# Helix Side Chains Against a NifU N-Terminal Domain: A Case Study

The target is the NIF system FeS cluster assembly NifU N-terminal domain-containing protein from Acidobacteriota.

Target sequence: MNIDPIYQEVILDHYKNPRNCKDIEGISEKGHNASCGDKVEVIAKIEGDKIEDLSVCTKGCAICTASGSIMSEKVKGMNVKEVEEFIEKVKKYLKGELPEDEFKDIFELQALSGVRKLPVRIKCALLPWITLENTLKQNK

Starting binder, a 93-residue minibinder: GQYYLYYNLSEEEVIKMAQENSFEILIEILDYLDKNKKSSKEAFQRFLRRFLREVFKERGVKLSDEQVEIAYEFVKRFFGGMGLDFDYLFNNQ

Backbone model:
């Protein structure tokens, strides 16, 4: 159960202090949610098979902002193929297609799990992850 | 339509349900603040009390005025403890 205050502290922190919104060079993609007006820009600097550096900038709702910030911290420095597999799993998780305890060892993702109960907000949480996925597809 | 059922919730049950829905409540507070930067403390308080009634209504509970205040004061303490202080949200206005 995500009633422990630490989960809401994580959301509030990532909303107030979004990580990794910065100017860098790399492949980029923009995402837009027409329903709520959320906008995301991802820039990925790929070196070999790794995300060497990453920028995630959001304008929109609190969930989109927190989700993008959490994503940026979890995937930076990872192997591109591992990130693509991770994105697929997170997308299923946020849609409610995986068990609630799938990410029991990654509490920032558990902090986002509340969105699974809010159908109109699921797209807000997904937008950064979909945008990163589309960014990485350009690297093929 | 169906009649709405009143559940006679104890003070502790009101607090538990507010805490169980704290993710949704937090998100709505943050979205309100982002969209209403020129709001007043009083307008925020009216918004939050109204929203708390809706959260409980969606779960089959129609809060009394006293129960709304119990939920409100819990939410205020809960998020205040993590640095979101309702008394200081609009101090620069």
């Amino acid at each position: 159960m995500n009633i422990d205050p630490i989960y809401q502290e994580v959301i509030l922190d990532h909303y107030k202090n979004p990580r990794n919104c910065k100017d860098i060079e790399g492949i980029s993609e923009k995402g837009h949610n027409a329903s709520c007006g959320d906008k995301v820009e991802v820039i990925a600097k790929i070196e070999g098979d790794k995300i060497e550096d990453l920028s995630v900038c959001t304008k929109g709702c609190a969930i989109c902002t927190a989700s993008g910030s959490i994503m940026s911290e979890k995937v930076k420095g990872m192997n591109v193929k591992e990130v693509e597999e991770f994105i697929e799993k997170v997308k299923k998780y946020l849609k409610g297609e995986l068990p609630e305890d799938e990410f029991k060892d990654i509490f920032e993702l558990q902090a986002l799990s509340g969105v699974r109960k809010l159908p109109v907000r699921i797209k807000c949480a997904l937008l950064p992850w979909i945008t990163l996925e589309n960014t990485l597809k350009q690297n093929k | 339509g169906q009649y709405y059922l009143y559940y006679n919730l104890s003070e502790e049950e009101v607090i538990k349900m507010a805490q169980e829905n704290s993710f949704e409540i937090l998100i709505e507070i943050l979205d309100y603040l982002d969209k209403n930067k020129k709001s007043s403390k009083e307008a925020f308080q009216r918004f939050l009390r109204r929203f708390l009634r809706e959260v409980f209504k969606e779960r089959g509970v129609k809060l009394s005025d006293e129960q709304v205040e119990i939920a409100y004061e819990f939410v205020k303490r809960f998020f205040g403890g993590m640095g979101l202080d309702f008394d200081y949200l609009f101090n620069n206005q």

Every structure and every outcome described here was computed, not measured in an experiment.

## Ile27 to Tyr

The first variant replaced Ile27, in the binder's helix 1, with Tyr. Predicted affinity fell sharply. In the parent, Ile27 made a nonpolar contact with the target's Ile63. With Tyr, the model no longer placed the binder reliably, so no new contacts can be described. A likely reason is size: the aromatic side chain is much bulkier than the one it replaced. The starting design remained the parent.

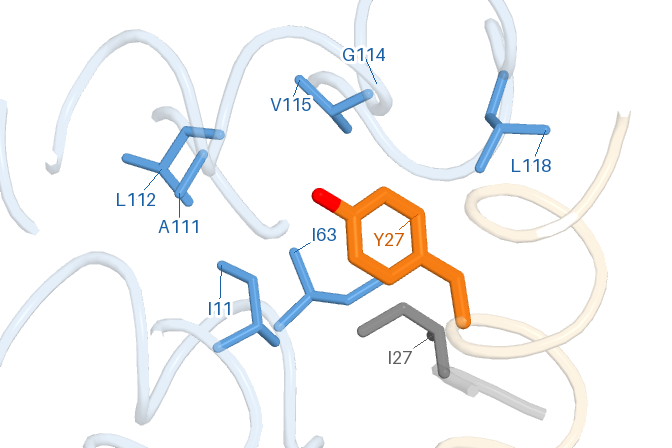
Ile27 to Tyr, with the old side chain in gray, the new one in orange and target residues, including Ile63, Ile11 and Leu118, in blue. These views use one predicted model apiece and draw its polar contacts as dashes; only those that persist from model to model count as bonds in the text.

## Leu26 to Phe

Next, Leu26, one position earlier in helix 1, became Phe. The replacement was computed to be strongly unfavorable. Leu26 had rested against the target's Gln8 and Ile11; Phe26 kept both and added Leu12. Elsewhere, however, binder residues Gln19, Ser22 and Phe79 lost contacts, including the hydrogen bond from the Gln19 side chain to the backbone of target Ile3. The larger ring may have been accommodated only at its neighbors' expense. The parent was unchanged.

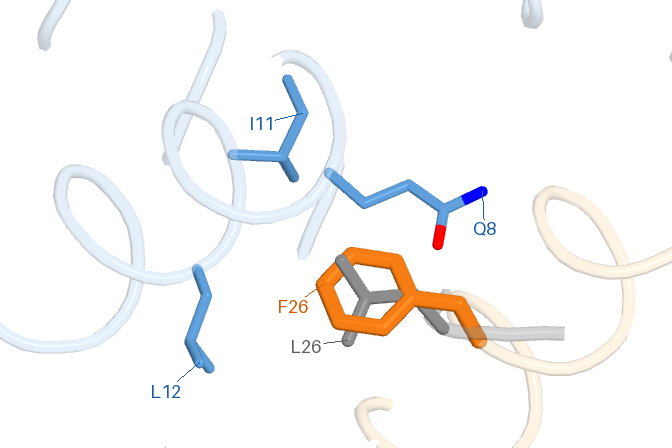
Leu26 to Phe beside target residues Gln8, Ile11 and Leu12.

## Gln19 to Asn with Met82 to Tyr

This variant carried two replacements: Gln19 to Asn in helix 1 and Met82 to Tyr in helix 3. Together they were predicted to be severely damaging. Gln19 had hydrogen-bonded to the backbone of target Ile3, whereas Asn19 only grazed Met1. Met82 had touched Pro5, Gln8, Glu9 and Leu12; Tyr82 kept only Pro5 and Glu9. Asn's shorter side chain may explain the lost hydrogen bond, but the pair does not show which replacement did more harm. Neither was kept.

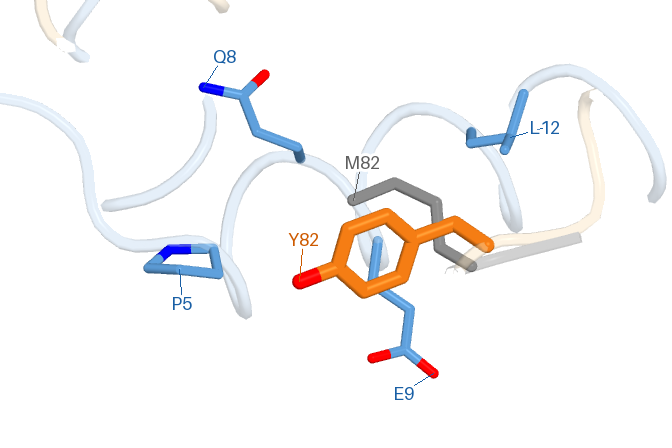
Met82 to Tyr near target residues Pro5, Gln8, Glu9 and Leu12.

## Leu84 to Glu

Leu84 lies in a loop just after helix 3, where it made slight contact with the target's Leu12. Its replacement with Glu brought a large predicted loss. Glu84 had no lasting contact with the target, and Gln19, Glu20 and Ser22 of helix 1 also lost interactions, with Ile3 or Gln8. A charged group is poorly suited to a nonpolar neighbor such as Leu12, though so small an original contact does not fully account for so large an effect. The parent stood.

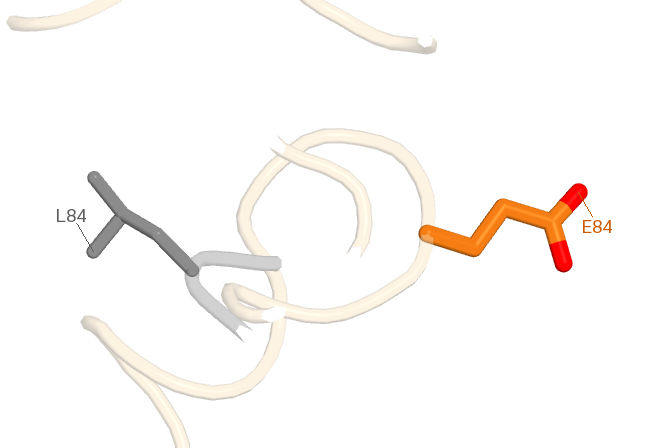
Leu84 to Glu, with the old binder laid onto the new pose; no target residue is close enough to be drawn.

## Glu28 to Tyr

Here Glu28, in helix 1, gave way to Tyr. The replacement was predicted to be tolerated, with affinity essentially level. Glu28 had formed a salt bridge with the target's Arg121; Tyr28 lay against the same residue instead. An aromatic ring can interact favorably with a positively charged side chain, which may have offset the lost charge pairing. With no gain predicted, Glu28 was retained.

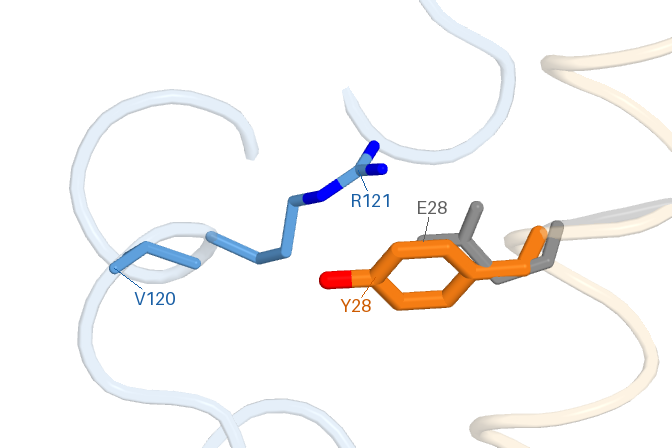
Glu28 to Tyr facing target residues Val120 and Arg121.

## Leu26 to Val with Phe78 to Asn

Two replacements were combined: Leu26 to Val in helix 1 and Phe78 to Asn in helix 3. The modelled interface deteriorated badly. Val26 still reached the target's Gln8 but lost Ile11, as might be expected of a smaller side chain. Phe78 had covered Pro5 and Gln8; Asn78 exchanged this for a hydrogen bond to Gln8. Contacts from Gln19, Glu20 and Ser22 also disappeared. The separate contributions cannot be told apart, and the parent kept both original residues.

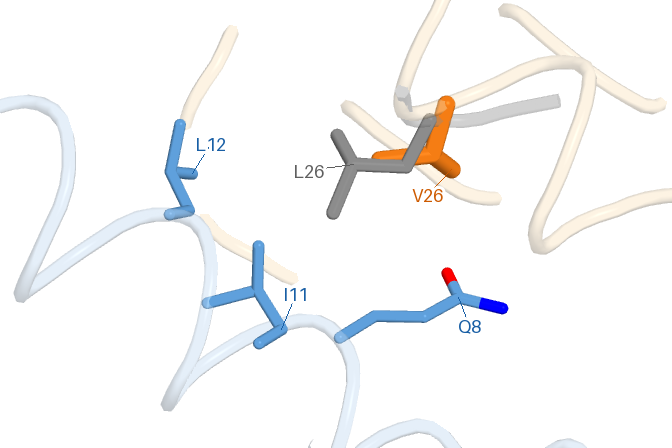
Leu26 to Val beside target residues Gln8, Ile11 and Leu12.

## Gln19 to Ser with Ile27 to Thr

In helix 1, Gln19 became Ser and Ile27 became Thr. Predicted affinity dropped steeply. Ser19 lost the hydrogen bond to the backbone of target Ile3 and was left with only marginal contact there, consistent with its shorter side chain. Thr27 still touched Ile63, while Met82 lost its contact with Leu12. Since the two changes came together, the loss cannot be assigned to either. The parent was not altered.

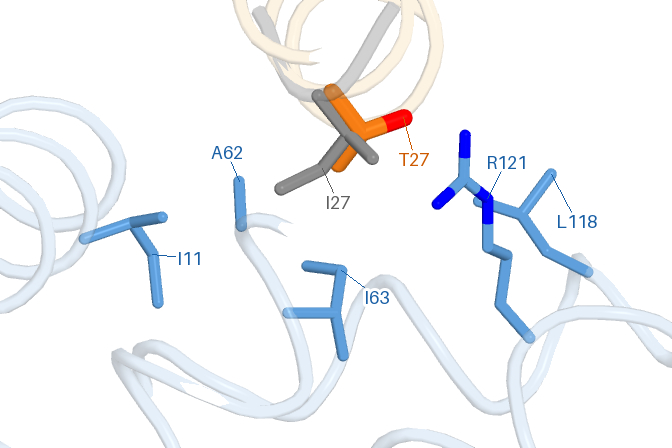
Ile27 to Thr near target residues Ile11, Ala62, Ile63, Leu118 and Arg121.

## Gly83 to Gln

Gly83, in the loop following helix 3, was replaced with Gln. The change was computed to be neutral. Gly83 used its own backbone to hydrogen-bond with the target's Lys16, and Gln83 did the same. Because that interaction does not depend on the side chain, its survival offers a plausible reason for the tolerance. Neighboring Leu84 gained contact with Leu12, without a predicted benefit overall. Gly83 stayed in the parent.

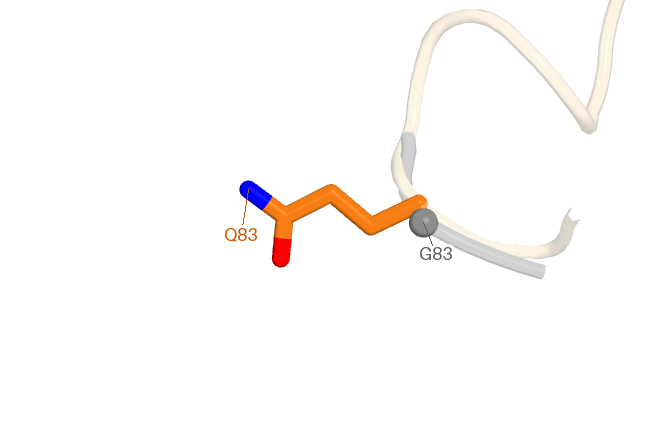
Gly83 to Gln in the binder's loop; no target residue is close enough to be drawn.

## Phe23 to Gln with Ile27 to Tyr

This variant joined Phe23 to Gln with Ile27 to Tyr, both in helix 1. It was predicted to be highly damaging. Phe23 had touched five target residues: Ile11, Ile63, Gly114, Val115 and Leu118. Ile27 had met Ile63. The model gave no dependable placement for either new side chain. Gln's polarity suits this largely nonpolar surface poorly, but Tyr27 had already failed alone, so the effect of Gln23 remains unresolved. The parent was unaffected.

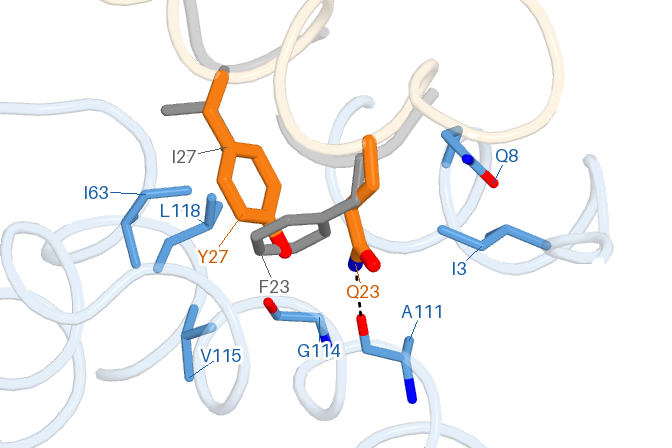
Phe23 to Gln and Ile27 to Tyr near target residues including Ile63, Gly114, Val115 and Leu118.

## Phe78 to Glu

Phe78, in helix 3, was replaced with Glu on its own. The result was a plain predicted loss. Phe78 had made good contact with the target's Pro5 and Gln8, while Glu78 met them only marginally. Gln19, Glu20 and Ser22 lost contacts as well. Exchanging a large aromatic group for a charged one probably removed useful nonpolar cover from Pro5. Phe78 was kept.

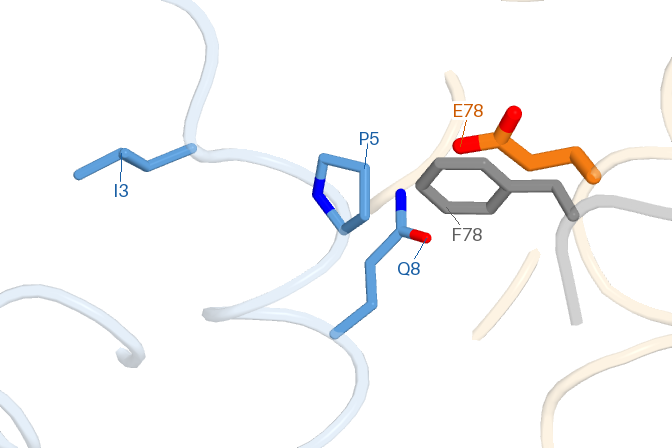
Phe78 to Glu beside target residues Ile3, Pro5 and Gln8.

## Met82 to Ile

In helix 3, Met82 was replaced with Ile. The modelled interface improved, and this variant became the new parent. Ile82 touched the same target residues as Met82: Pro5, Gln8, Glu9 and Leu12. The nonpolar character of the position was therefore preserved, but the contacts do not explain the gain. Ile82 was carried into every later variant.

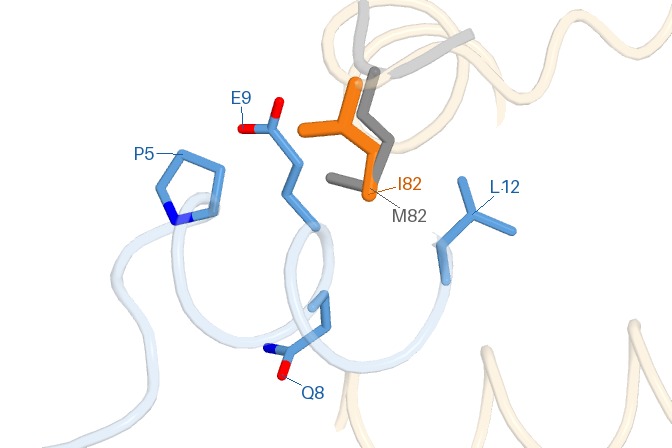
Met82 to Ile among target residues Pro5, Gln8, Glu9 and Leu12.

## Phe78 to Arg

With Ile82 in place, Phe78 was changed to Arg. Predicted affinity was nearly unchanged. Arg78 kept contact with the target's Pro5 and hydrogen-bonded to Gln8, although Gln19, Phe23 and Phe79 each lost a contact elsewhere. Arg's long, polar side chain may have compensated for the missing aromatic ring. The parent retained Phe78.

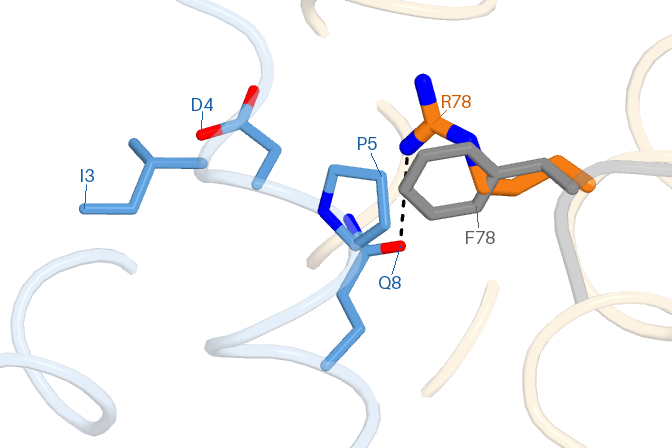
Phe78 to Arg near target residues Ile3, Asp4, Pro5 and Gln8.

## Asp31 to Met

Asp31, in helix 1, was replaced with Met, and the computed interface worsened. Asp31 had touched the target's Cys61, hydrogen-bonded to the backbone of Ala62 and formed a salt bridge with Arg121. Met31 still contacted Cys61 and Arg121, but uncharged Met could not supply the salt bridge, a likely reason for the loss. Asp31 remained.

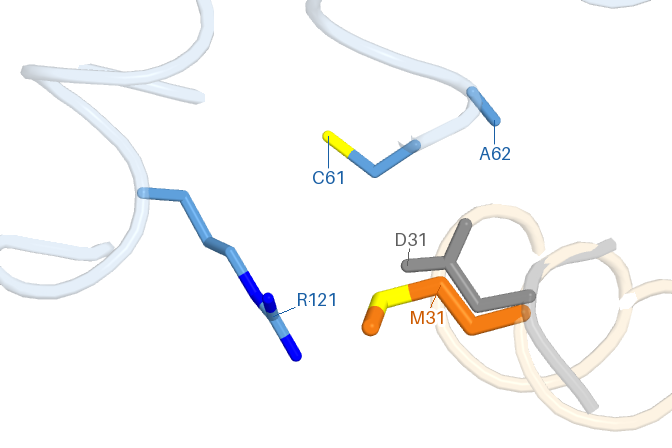
Asp31 to Met facing target residues Cys61, Ala62 and Arg121.

## Glu24 to Gln

Glu24, also in helix 1, became Gln. This was predicted to be tolerated, with no meaningful change. Both side chains rested against the target's Leu118. They are similar in size, and the negative charge had no salt bridge to lose, which may explain the indifference. The parent kept Glu24.

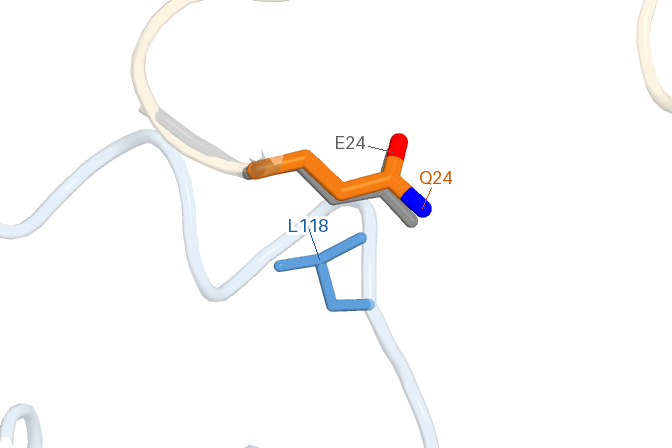
Glu24 to Gln against target residue Leu118.

## Asp31 to Glu with Phe78 to Leu

Asp31 to Glu was paired with Phe78 to Leu. Together they were computed to be unfavorable. Glu31 kept the contact with the target's Cys61 and the salt bridge with Arg121, but not the hydrogen bond to the backbone of Ala62. Leu78 still touched Pro5 but lost Gln8, perhaps because it is smaller than Phe. The damage cannot be divided between them, and neither entered the parent.

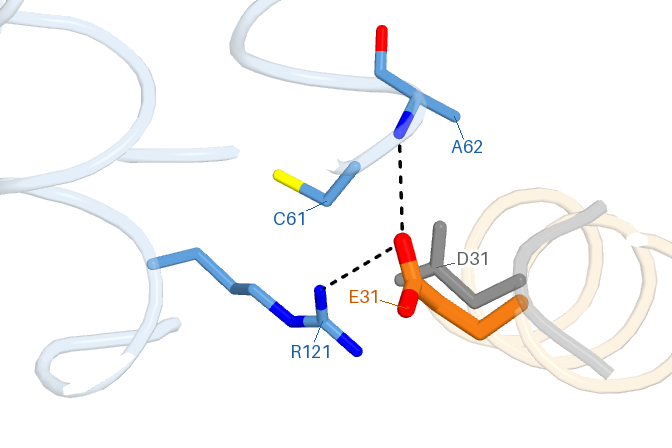
Asp31 to Glu beside target residues Cys61, Ala62 and Arg121.

## Phe23 to Leu with Ile27 to Leu

Finally, Phe23 and Ile27, neighbors on helix 1, were both replaced with Leu. A predicted gain followed, and both replacements were adopted. Leu23 kept the target's Ile11, Gly114, Val115 and Leu118 but gave up Ile63. Leu27 held Ile63 and added Arg121. Both positions stayed nonpolar, which suits these neighbors, but the gain belongs to the pair; neither Leu was tested alone.

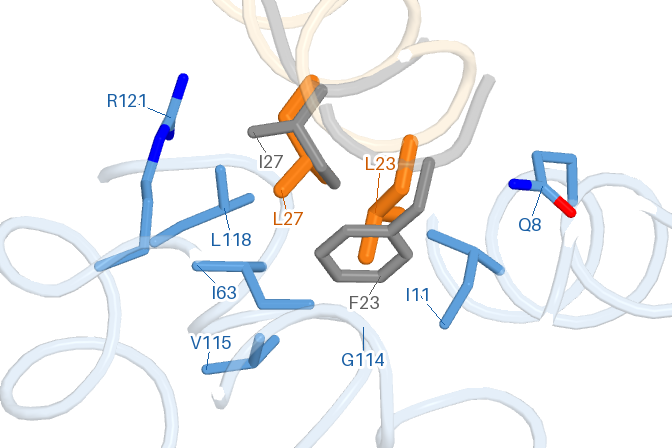
Phe23 to Leu and Ile27 to Leu among target residues including Ile11, Ile63, Val115, Leu118 and Arg121.

## The Final Design

The last variant was the overall best, with better predicted affinity than the starting design. It differs by three replacements: Phe23 to Leu, Ile27 to Leu and Met82 to Ile.

Final binder: GQYYLYYNLSEEEVIKMAQENSLEILLEILDYLDKNKKSSKEAFQRFLRRFLREVFKERGVKLSDEQVEIAYEFVKRFFGGIGLDFDYLFNNQ

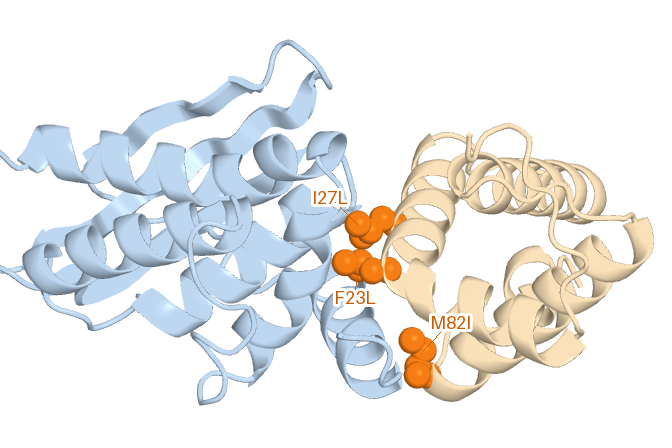
The whole final complex, with the target in pale blue, the binder in pale orange and the changed side chains as orange spheres.

## What This Target Wants from a Binder

The predictions favor a nonpolar face on helix 1. Leu at 23 and 27 suits the surface around the target's Ile11, Ile63, Val115 and Leu118, though the two were tested only together; Tyr at 27 should be avoided. Leu26 appears sensitive to size: Phe was unfavorable alone, and Val failed alongside another change.

On helix 3, position 82 favors Ile over Met against Pro5, Gln8, Glu9 and Leu12. Position 78 accepts Phe or Arg beside Pro5 and Gln8, but not Glu. Leu and Asn there remain uncertain, having failed only in pairs.

Polar contacts matter at the edges. Asp31 is worth keeping for Cys61, Ala62 and Arg121: Met was worse, and Glu was tested only in an unfavorable pair. Gln19 is the prudent choice for reaching the backbone of Ile3, since Asn and Ser each lost that bond, again in pairs. Position 28 can meet Arg121 with Glu or Tyr, and position 24 accepts Glu or Gln. In the loop, position 83 tolerates Gly or Gln, while Leu84 should not become Glu.